User: The target is very-short-patch-repair endonuclease.

Target sequence: MSGFNANRVEVVRPGVSRTYAHLRVRRRVVPKDQLVRIGIYPVTSLERTLVDVARDCPLELAVPMLDHALRGQSTTLPALGSAVERCAEVVGTRMVETALELADERRESVAESICAVRFFEHGVVGFVPQVNIFDAEHWLGRVDFCCEEAKVVVEVDGMGKYSLGSGDPGRELEKEKLRESAITAAGYRVVRLTWRQLFRSEPFARIRSVTAERLASI

Starting minibinder: EEKAYINLKVYIIANFISKGEKGDKEYIKKLVRRRNKNIKKYGGPEISEEDFEELFKFLKKLI

This is the structural model for those sequences.
């Protein structure tokens, strides 16, 4: 991840921005209502911290953190929007707004959040997270992303999907195969992405093409 | 006049990178200890072990 250094202390104050070997000083004015106290230390509030992440980091870092905070009910989109409005910073505000527009509490993993960022980056539209699939009234499963108009499902594997778990891997694989088969039989095209594919452009160009072809044949 | 304050951004980013999912309290504690060592060179305030527990409770709202 570009520009991040865990060994460097970061502080924020009015004045000149500077970067040293072990210290980063950022010039920012933070309103008092965006500071909270931890012991004797003033720290940025939850909302201001997330806004600063969205401003300073790529969407693939910011959106997962936003999704997590929203899903955990630690904050709300209105509160985050108010925090953006109270920022004096102009540079990067469009990125913050884009990150907030992309944020969605329904996503259940970092991989899903990154996948949504990739959809945005590659112009893949129409996918809704966490959709229940039915054949008539019979529930077939809940999928990571679905474009219902095109009947395309995208499922995303997280990092370490095939690591040893507490369950029976063979039985779990068989269950996934049966579930996917049922969803396919209901007319859906299922695209499964590995963690590594989230960092390549070709899978998303293909998803866009498949979706467009199915929409055109309706 | 000009007050330095702690931006928690560094800790939530580091937590995200370390495991890709959830934070490890011991990893965050290690980062705070490293911060204390580095900020001491510039005369800045160190985070005590007592204050770390309060800081970590606050951080869990984000991670």
């Amino acid at each position: 991840m570009s520009g991040f250094n865990a060994n460097r202390v970061e502080v924020v104050r009015p004045g000149v921005s500077r970067t040293y070997a072990h210290l980063r000083v950022r010039r920012r004015v933070v309103p008092k209502d965006q500071l909270v106290r931890i012991g004797i230390y003033p720290v940025t509030s939850l909302e201001r911290t997330l806004v600063d992440v969205a401003r300073d980091c790529p969407l693939e870092l910011a959106v997962p953190m936003l999704d997590h905070a929203l899903r955990g009910q630690s904050t709300t989109l209105p509160a985050l929007g108010s925090a953006v409005e109270r920022c004096a910073e102009v540079v990067g505000t469009r990125m913050v707004e884009t990150a907030l527009e992309l944020a969605d509490e329904r996503r259940e993993s970092v991989a899903e959040s990154i996948c949504a960022v990739r959809f945005f980056e590659h112009g893949v539209v129409g996918f809704v997270p966490q959709v229940n699939i039915f054949d008539a009234e019979h529930w077939l499963g809940r999928v990571d992303f679905c474009c219902e108009e095109a009947k395309v499902v995208v499922e995303v594997d997280g990092m370490g999907k095939y690591s040893l778990g507490s369950g029976d891997p063979g039985r779990e694989l068989e269950k996934e195969k049966l579930r996917e088969s049922a969803i396919t039989a209901a007319g859906y095209r299922v695209v499964r992405l590995t963690w590594r594919q989230l960092f390549r452009s070709e899978p998303f160009a293909r998803i866009r093409s498949v979706t467009a072809e199915r929409l055109a044949s309706i | 006049e000009e007050k330095a304050y702690i931006n928690l951004k560094v800790y939530i980013i580091a937590n995200f990178i370390s495991k890709g999912e959830k934070g490890d309290k011991e990893y965050i504690k290690k980062l705070v200890r490293r911060r204390n060592k580095n900020i001491k060179k510039y005369g800045g305030p160190e985070i005590s072990e007592e204050d770390f527990e309060e800081l970590f409770k606050f951080l869990k709202k984000l991670i």

Expert: All structures and changes in binding described here are predicted, not measured.

User: Evaluate how p.Leu31Ile affects the starting binder.

Expert: It probably underperforms the starting design, which remains the working design. Leu31, in the binder's second helix, only grazes target Ala6, yet the isoleucine variant has no reliable docked position. That contact explains little; branching near the backbone may suit the helix less well.

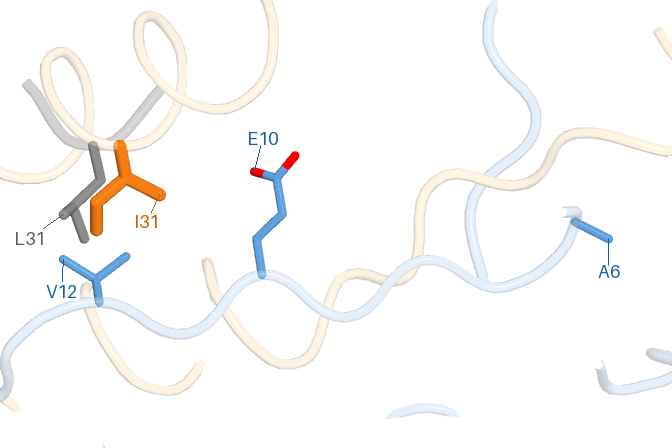
p.Leu31Ile near target Ala6, Glu10 and Val12, with the old side chain gray, the new one orange and the target blue. Dashes in these pictures mark polar contacts in a single prediction; the discussion ignores those that don't recur across predictions.

User: Does p.Arg35Val improve recognition of the target?

Expert: No, predicted recognition worsens. Arg35, also in the second helix, rests against Val9 on a target strand. With valine, the binder cannot be placed with confidence, perhaps because the shorter side chain lacks arginine's reach.

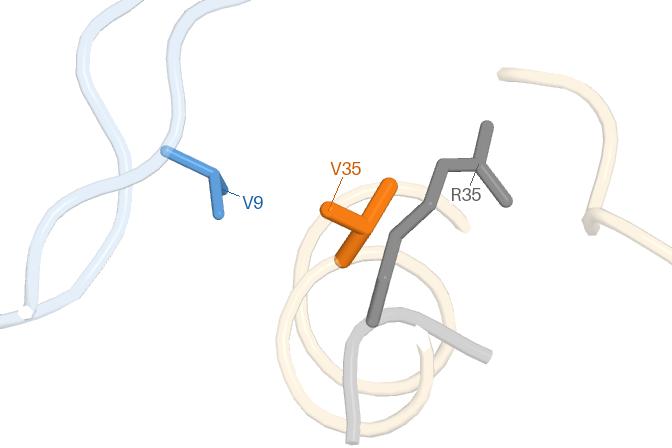
p.Arg35Val beside target Val9.

User: What is the net effect of p.Leu62Arg on binding?

Expert: A predicted net loss. Leu62, in the binder's third helix, nestles against Leu46, Thr49 and Leu50 on a target helix. Arginine leaves the docking uncertain, plausibly because this largely nonpolar patch accommodates a charge poorly.

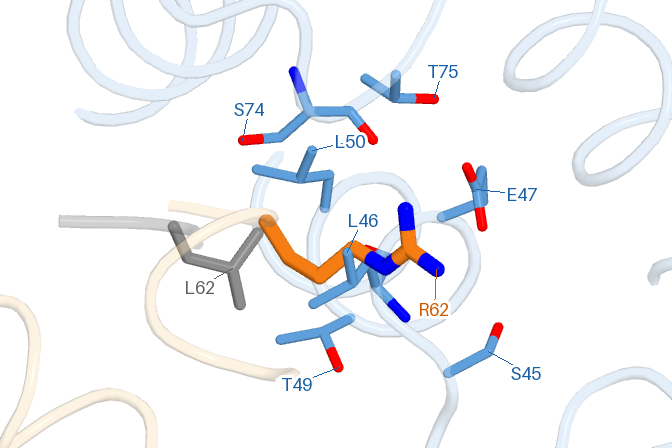
p.Leu62Arg with target Leu46, Thr49 and Leu50.

User: How does p.Arg35Tyr compare with the working design?

Expert: It probably underperforms. Arginine lies against target Val9, whereas tyrosine gives no dependable arrangement of the complex. Since both a small branched residue and a large ring fare worse, the position may need arginine's flexible length or its charge.

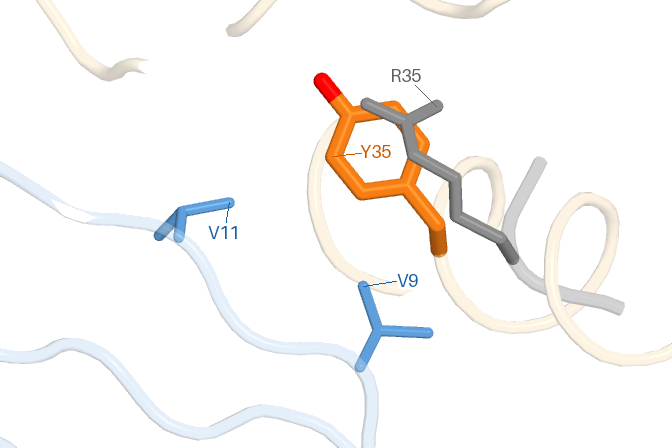
p.Arg35Tyr near target Val9 and Val11.

User: Is recognition any better with p.Lys9Ile?

Expert: No, it is predicted to stay about the same, so lysine is retained. Lys9, in the binder's first helix, forms salt bridges with target Glu10 and Asp56 but also sits near the positive Arg26 and Arg28. Isoleucine gives up both attraction and repulsion and touches target Thr49 instead, changes that may roughly cancel.

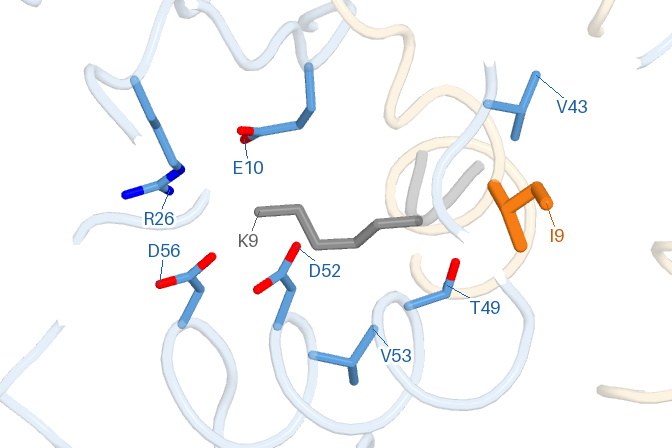
p.Lys9Ile among target Glu10, Arg26, Thr49 and Asp56.

User: What does p.Asp51Glu/p.Ile63Glu do to binding overall?

Expert: It brings a large predicted loss. Asp51, in the third helix, leans on target Tyr41, and the terminal Ile63 makes a backbone hydrogen bond to target His68. The variant has no trustworthy docked position. A longer acid at 51 or an added charge at 63 could be responsible, but the trial cannot separate them.

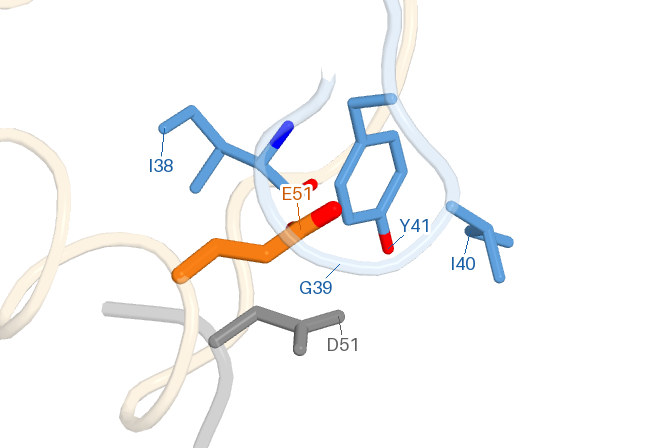
p.Asp51Glu near target Ile38, Ile40 and Tyr41.

User: Evaluate p.Glu1Ser against the working design.

Expert: It probably outperforms it, and becomes the new working design. Neither residue at the binder's first position holds a stable contact with the target. A salt bridge appears elsewhere, between binder Glu21 and target Arg71, so any benefit seems indirect.

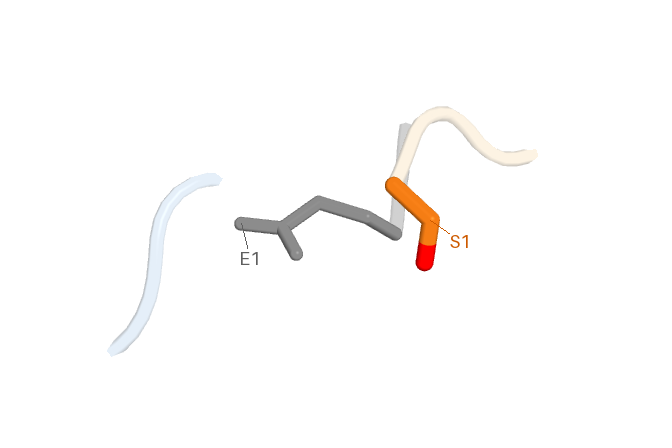
p.Glu1Ser, with no target residue close enough to show.

User: With Ser1 in place, does p.Leu62Arg improve recognition?

Expert: No, predicted recognition worsens sharply. Leucine still covers target Leu46, Thr49 and Leu50, and arginine again leaves the binder's placement unresolved. The repeat supports a preference for a hydrophobic side chain here.

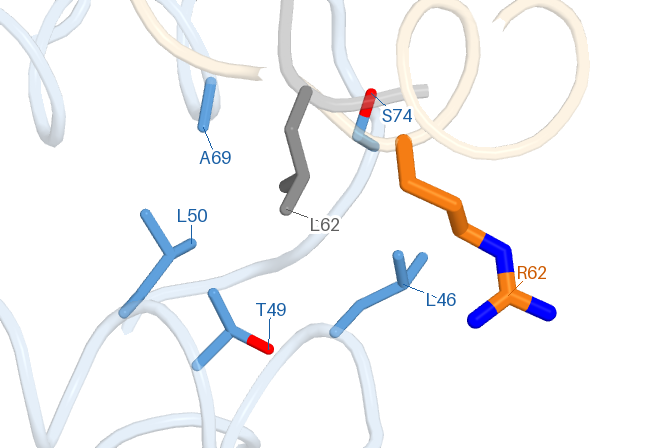
p.Leu62Arg with target Leu46, Thr49, Leu50 and Ala69.

User: What is the net effect of p.Gly20Gln?

Expert: A large loss in predicted binding. Gly20, in the loop after the binder's first helix, has no persistent target contact, yet glutamine yields no convincing complex. Contacts do not explain this; the loop may need a backbone shape that glycine adopts more easily.

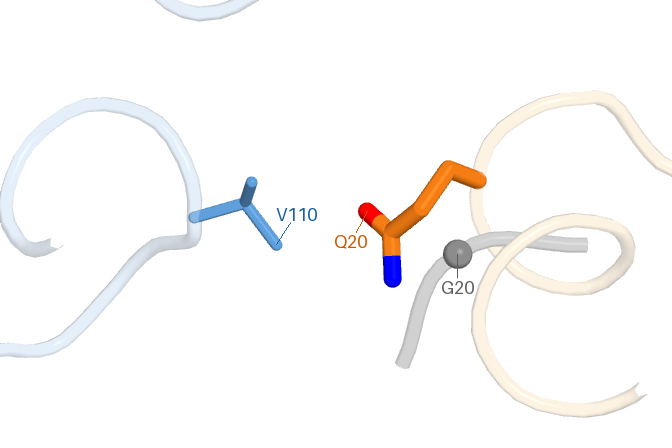
p.Gly20Gln near target Val110.

User: How does p.Glu21Gln/p.Glu54Gln measure up?

Expert: It probably falls far below the working design. Binder Glu21, in that same loop, pairs with target Arg71 and both touches Val110 and hydrogen-bonds to its backbone; neutral glutamine keeps none of this. In the third helix, Gln54 preserves glutamate's hydrogen bond to the backbone of target Gly39 but loses contact with Ile38. The lost salt bridge is a plausible cause, though neither mutation is tested alone.

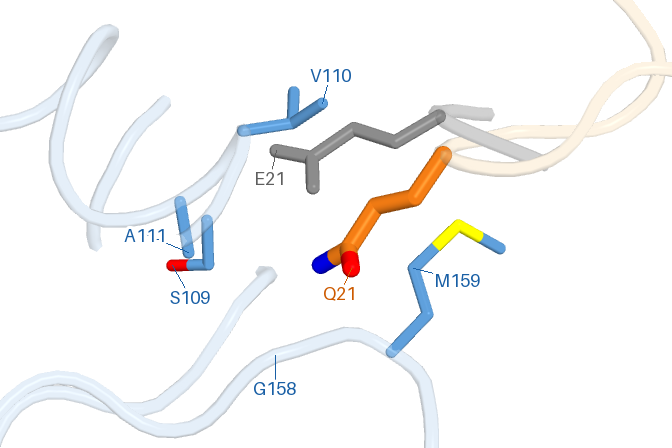
p.Glu21Gln near target Ser109, Val110 and Ala111.

User: Does p.Tyr5Ile/p.Ile63Leu confer improved recognition?

Expert: Yes, predicted recognition improves, and both mutations enter the working design. In the binder's opening loop, Ile5 keeps tyrosine's contacts with target Leu35 and Pro42 and adds Val30, a nonpolar cluster that may suit a compact aliphatic side chain. At the other end, Ile63 only brushes target His68, while Leu63 makes a backbone hydrogen bond to it. The starting design also has the Val30 contact and that bond, so they may not explain the gain, and neither mutation can be credited alone.

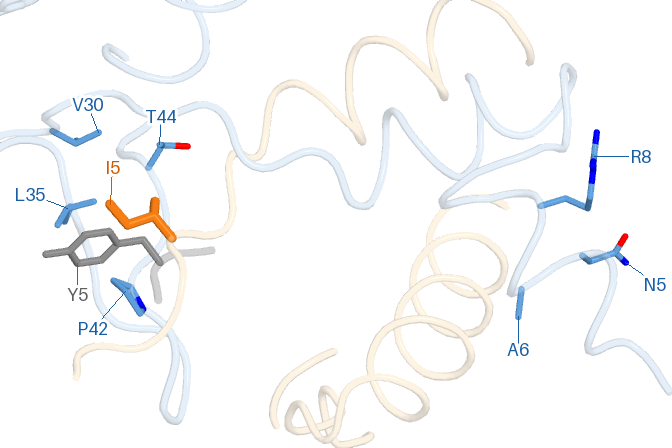
p.Tyr5Ile among target Val30, Leu35 and Pro42.

User: What is the net effect of p.Glu54Lys on binding?

Expert: Essentially none is predicted, so glutamate stays. Binder Glu54 lies against target Ile38, while lysine only skims Ile38 and Gly39. Tolerance of a reversed charge suggests that this position contributes little.

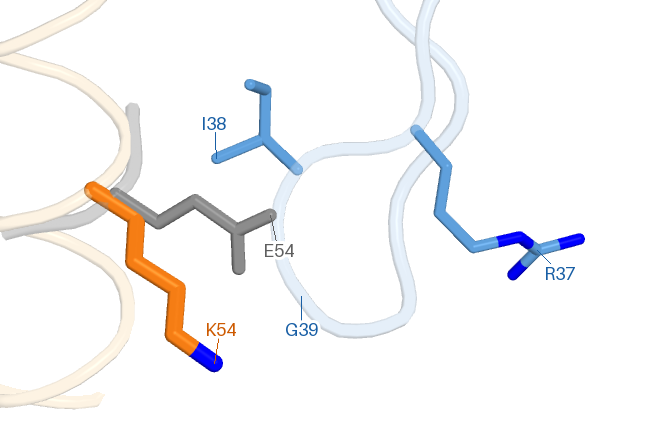
p.Glu54Lys beside target Arg37, Ile38 and Gly39.

User: Evaluate p.Lys41Leu/p.Lys61Arg against the working design.

Expert: It probably underperforms by a wide margin. Position 41, in the binder's second helix, has no lasting target contact as lysine or leucine. Lys61, in the third, rests on target Leu46 and makes a backbone hydrogen bond to Ser74; arginine loses both despite keeping the charge. Its bulkier tip may fit poorly, but an indirect effect of Leu41 cannot be excluded.

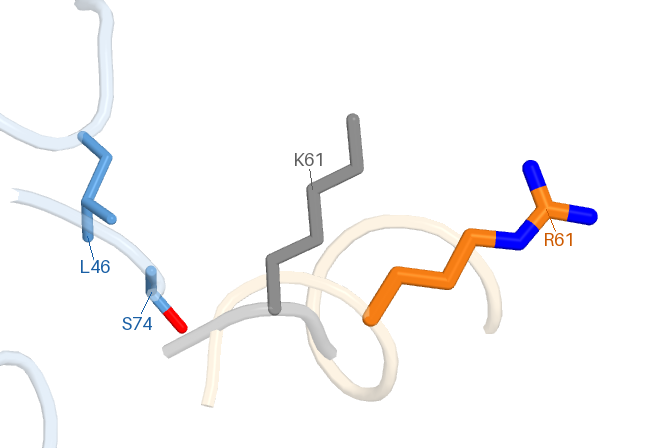
p.Lys61Arg with target Leu46 and Ser74.

User: Does p.Lys3Pro improve recognition?

Expert: Yes, recognition is predicted to improve, and Pro3 joins the working design. In the binder's opening loop, lysine touches target Ile40 and Pro42, whereas proline sits against Ile40 and Tyr41. Its nonpolar ring may suit that surface and stiffen the stretch leading into the binder's backbone hydrogen bonds with the target.

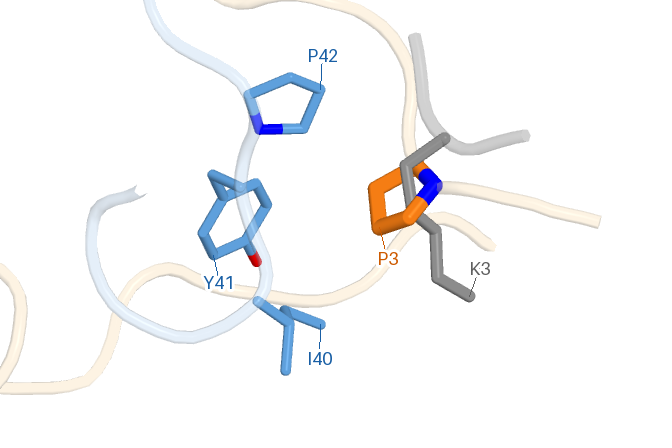
p.Lys3Pro beside target Ile40, Tyr41 and Pro42.

User: What is the overall effect of p.Arg34Ala?

Expert: A large predicted loss in binding. Arg34 reaches from the binder's second helix to Asn7 in a target loop. Alanine loses that contact and the binder shifts, rearranging its first helix's contacts with the target. The long side chain may help hold the binder's orientation.

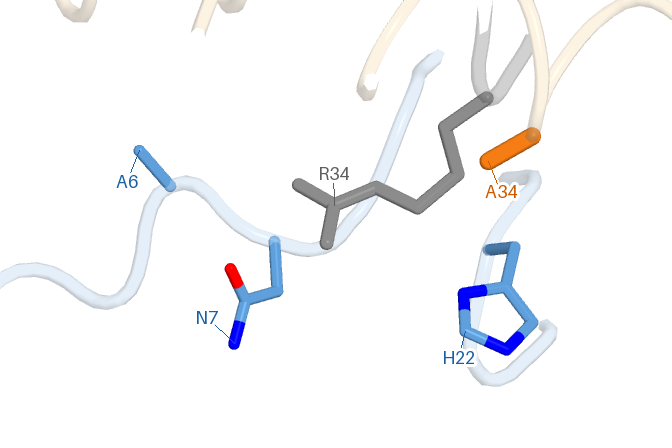
p.Arg34Ala near target Ala6, Asn7 and His22.

User: How does p.Gly20Gln/p.Glu54Lys compare with the working design?

Expert: It probably performs far worse. Binder Gln20 just brushes target Val110, where glycine has no stable contact, and Lys54 again loosens the contact with target Ile38. In earlier trials p.Glu54Lys alone is about neutral and p.Gly20Gln alone is strongly unfavorable, so losing the glycine is the likelier cause.

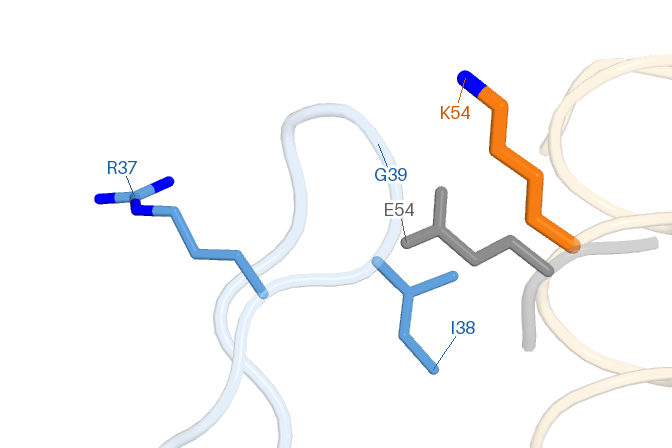
p.Glu54Lys with target Arg37, Ile38 and Gly39.

User: Which design comes out best, and what does this target want from a binder?

Expert: The best carries p.Glu1Ser/p.Lys3Pro/p.Tyr5Ile/p.Ile63Leu. It is predicted to bind far better than the starting design, with a confidently modelled interface.

Final sequence: SEPAIINLKVYIIANFISKGEKGDKEYIKKLVRRRNKNIKKYGGPEISEEDFEELFKFLKKLL

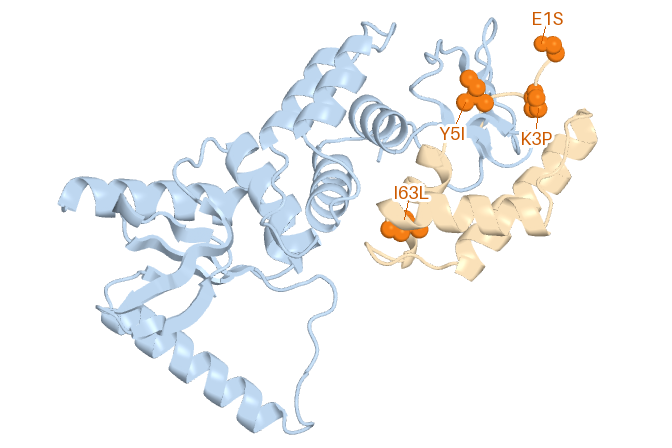
The final complex, with the target pale blue, the binder pale orange and side chains that differ from the start as orange spheres.

The predictions favor a largely nonpolar interface supported by backbone hydrogen bonds, from binder Ile5 to target Val12 and from binder Ile6 to target Pro42 and Thr44. Binder Ile12, Ile13 and Phe16 cover a helical surface including target Val53 and Met65, and binder Phe58 meets target Val36, Ile38 and Leu46, though no trial tests these four positions.

Among the binder positions tested, the predictions favor serine at 1, proline at 3 against target Ile40 and Tyr41, and Ile5 together with Leu63. They also favor keeping leucine at 31 and 62, glycine at 20, and long, flexible arginines at 34 and 35, against target Asn7 and Val9. Glu21 and Lys61 seem worth keeping, though the evidence comes from paired mutations, while position 9 tolerates isoleucine and 54 tolerates lysine. The clearest changes to avoid are arginine against the target's Leu46 and Leu50 patch, glutamine in place of binder Gly20, and trimming binder Arg34 to alanine.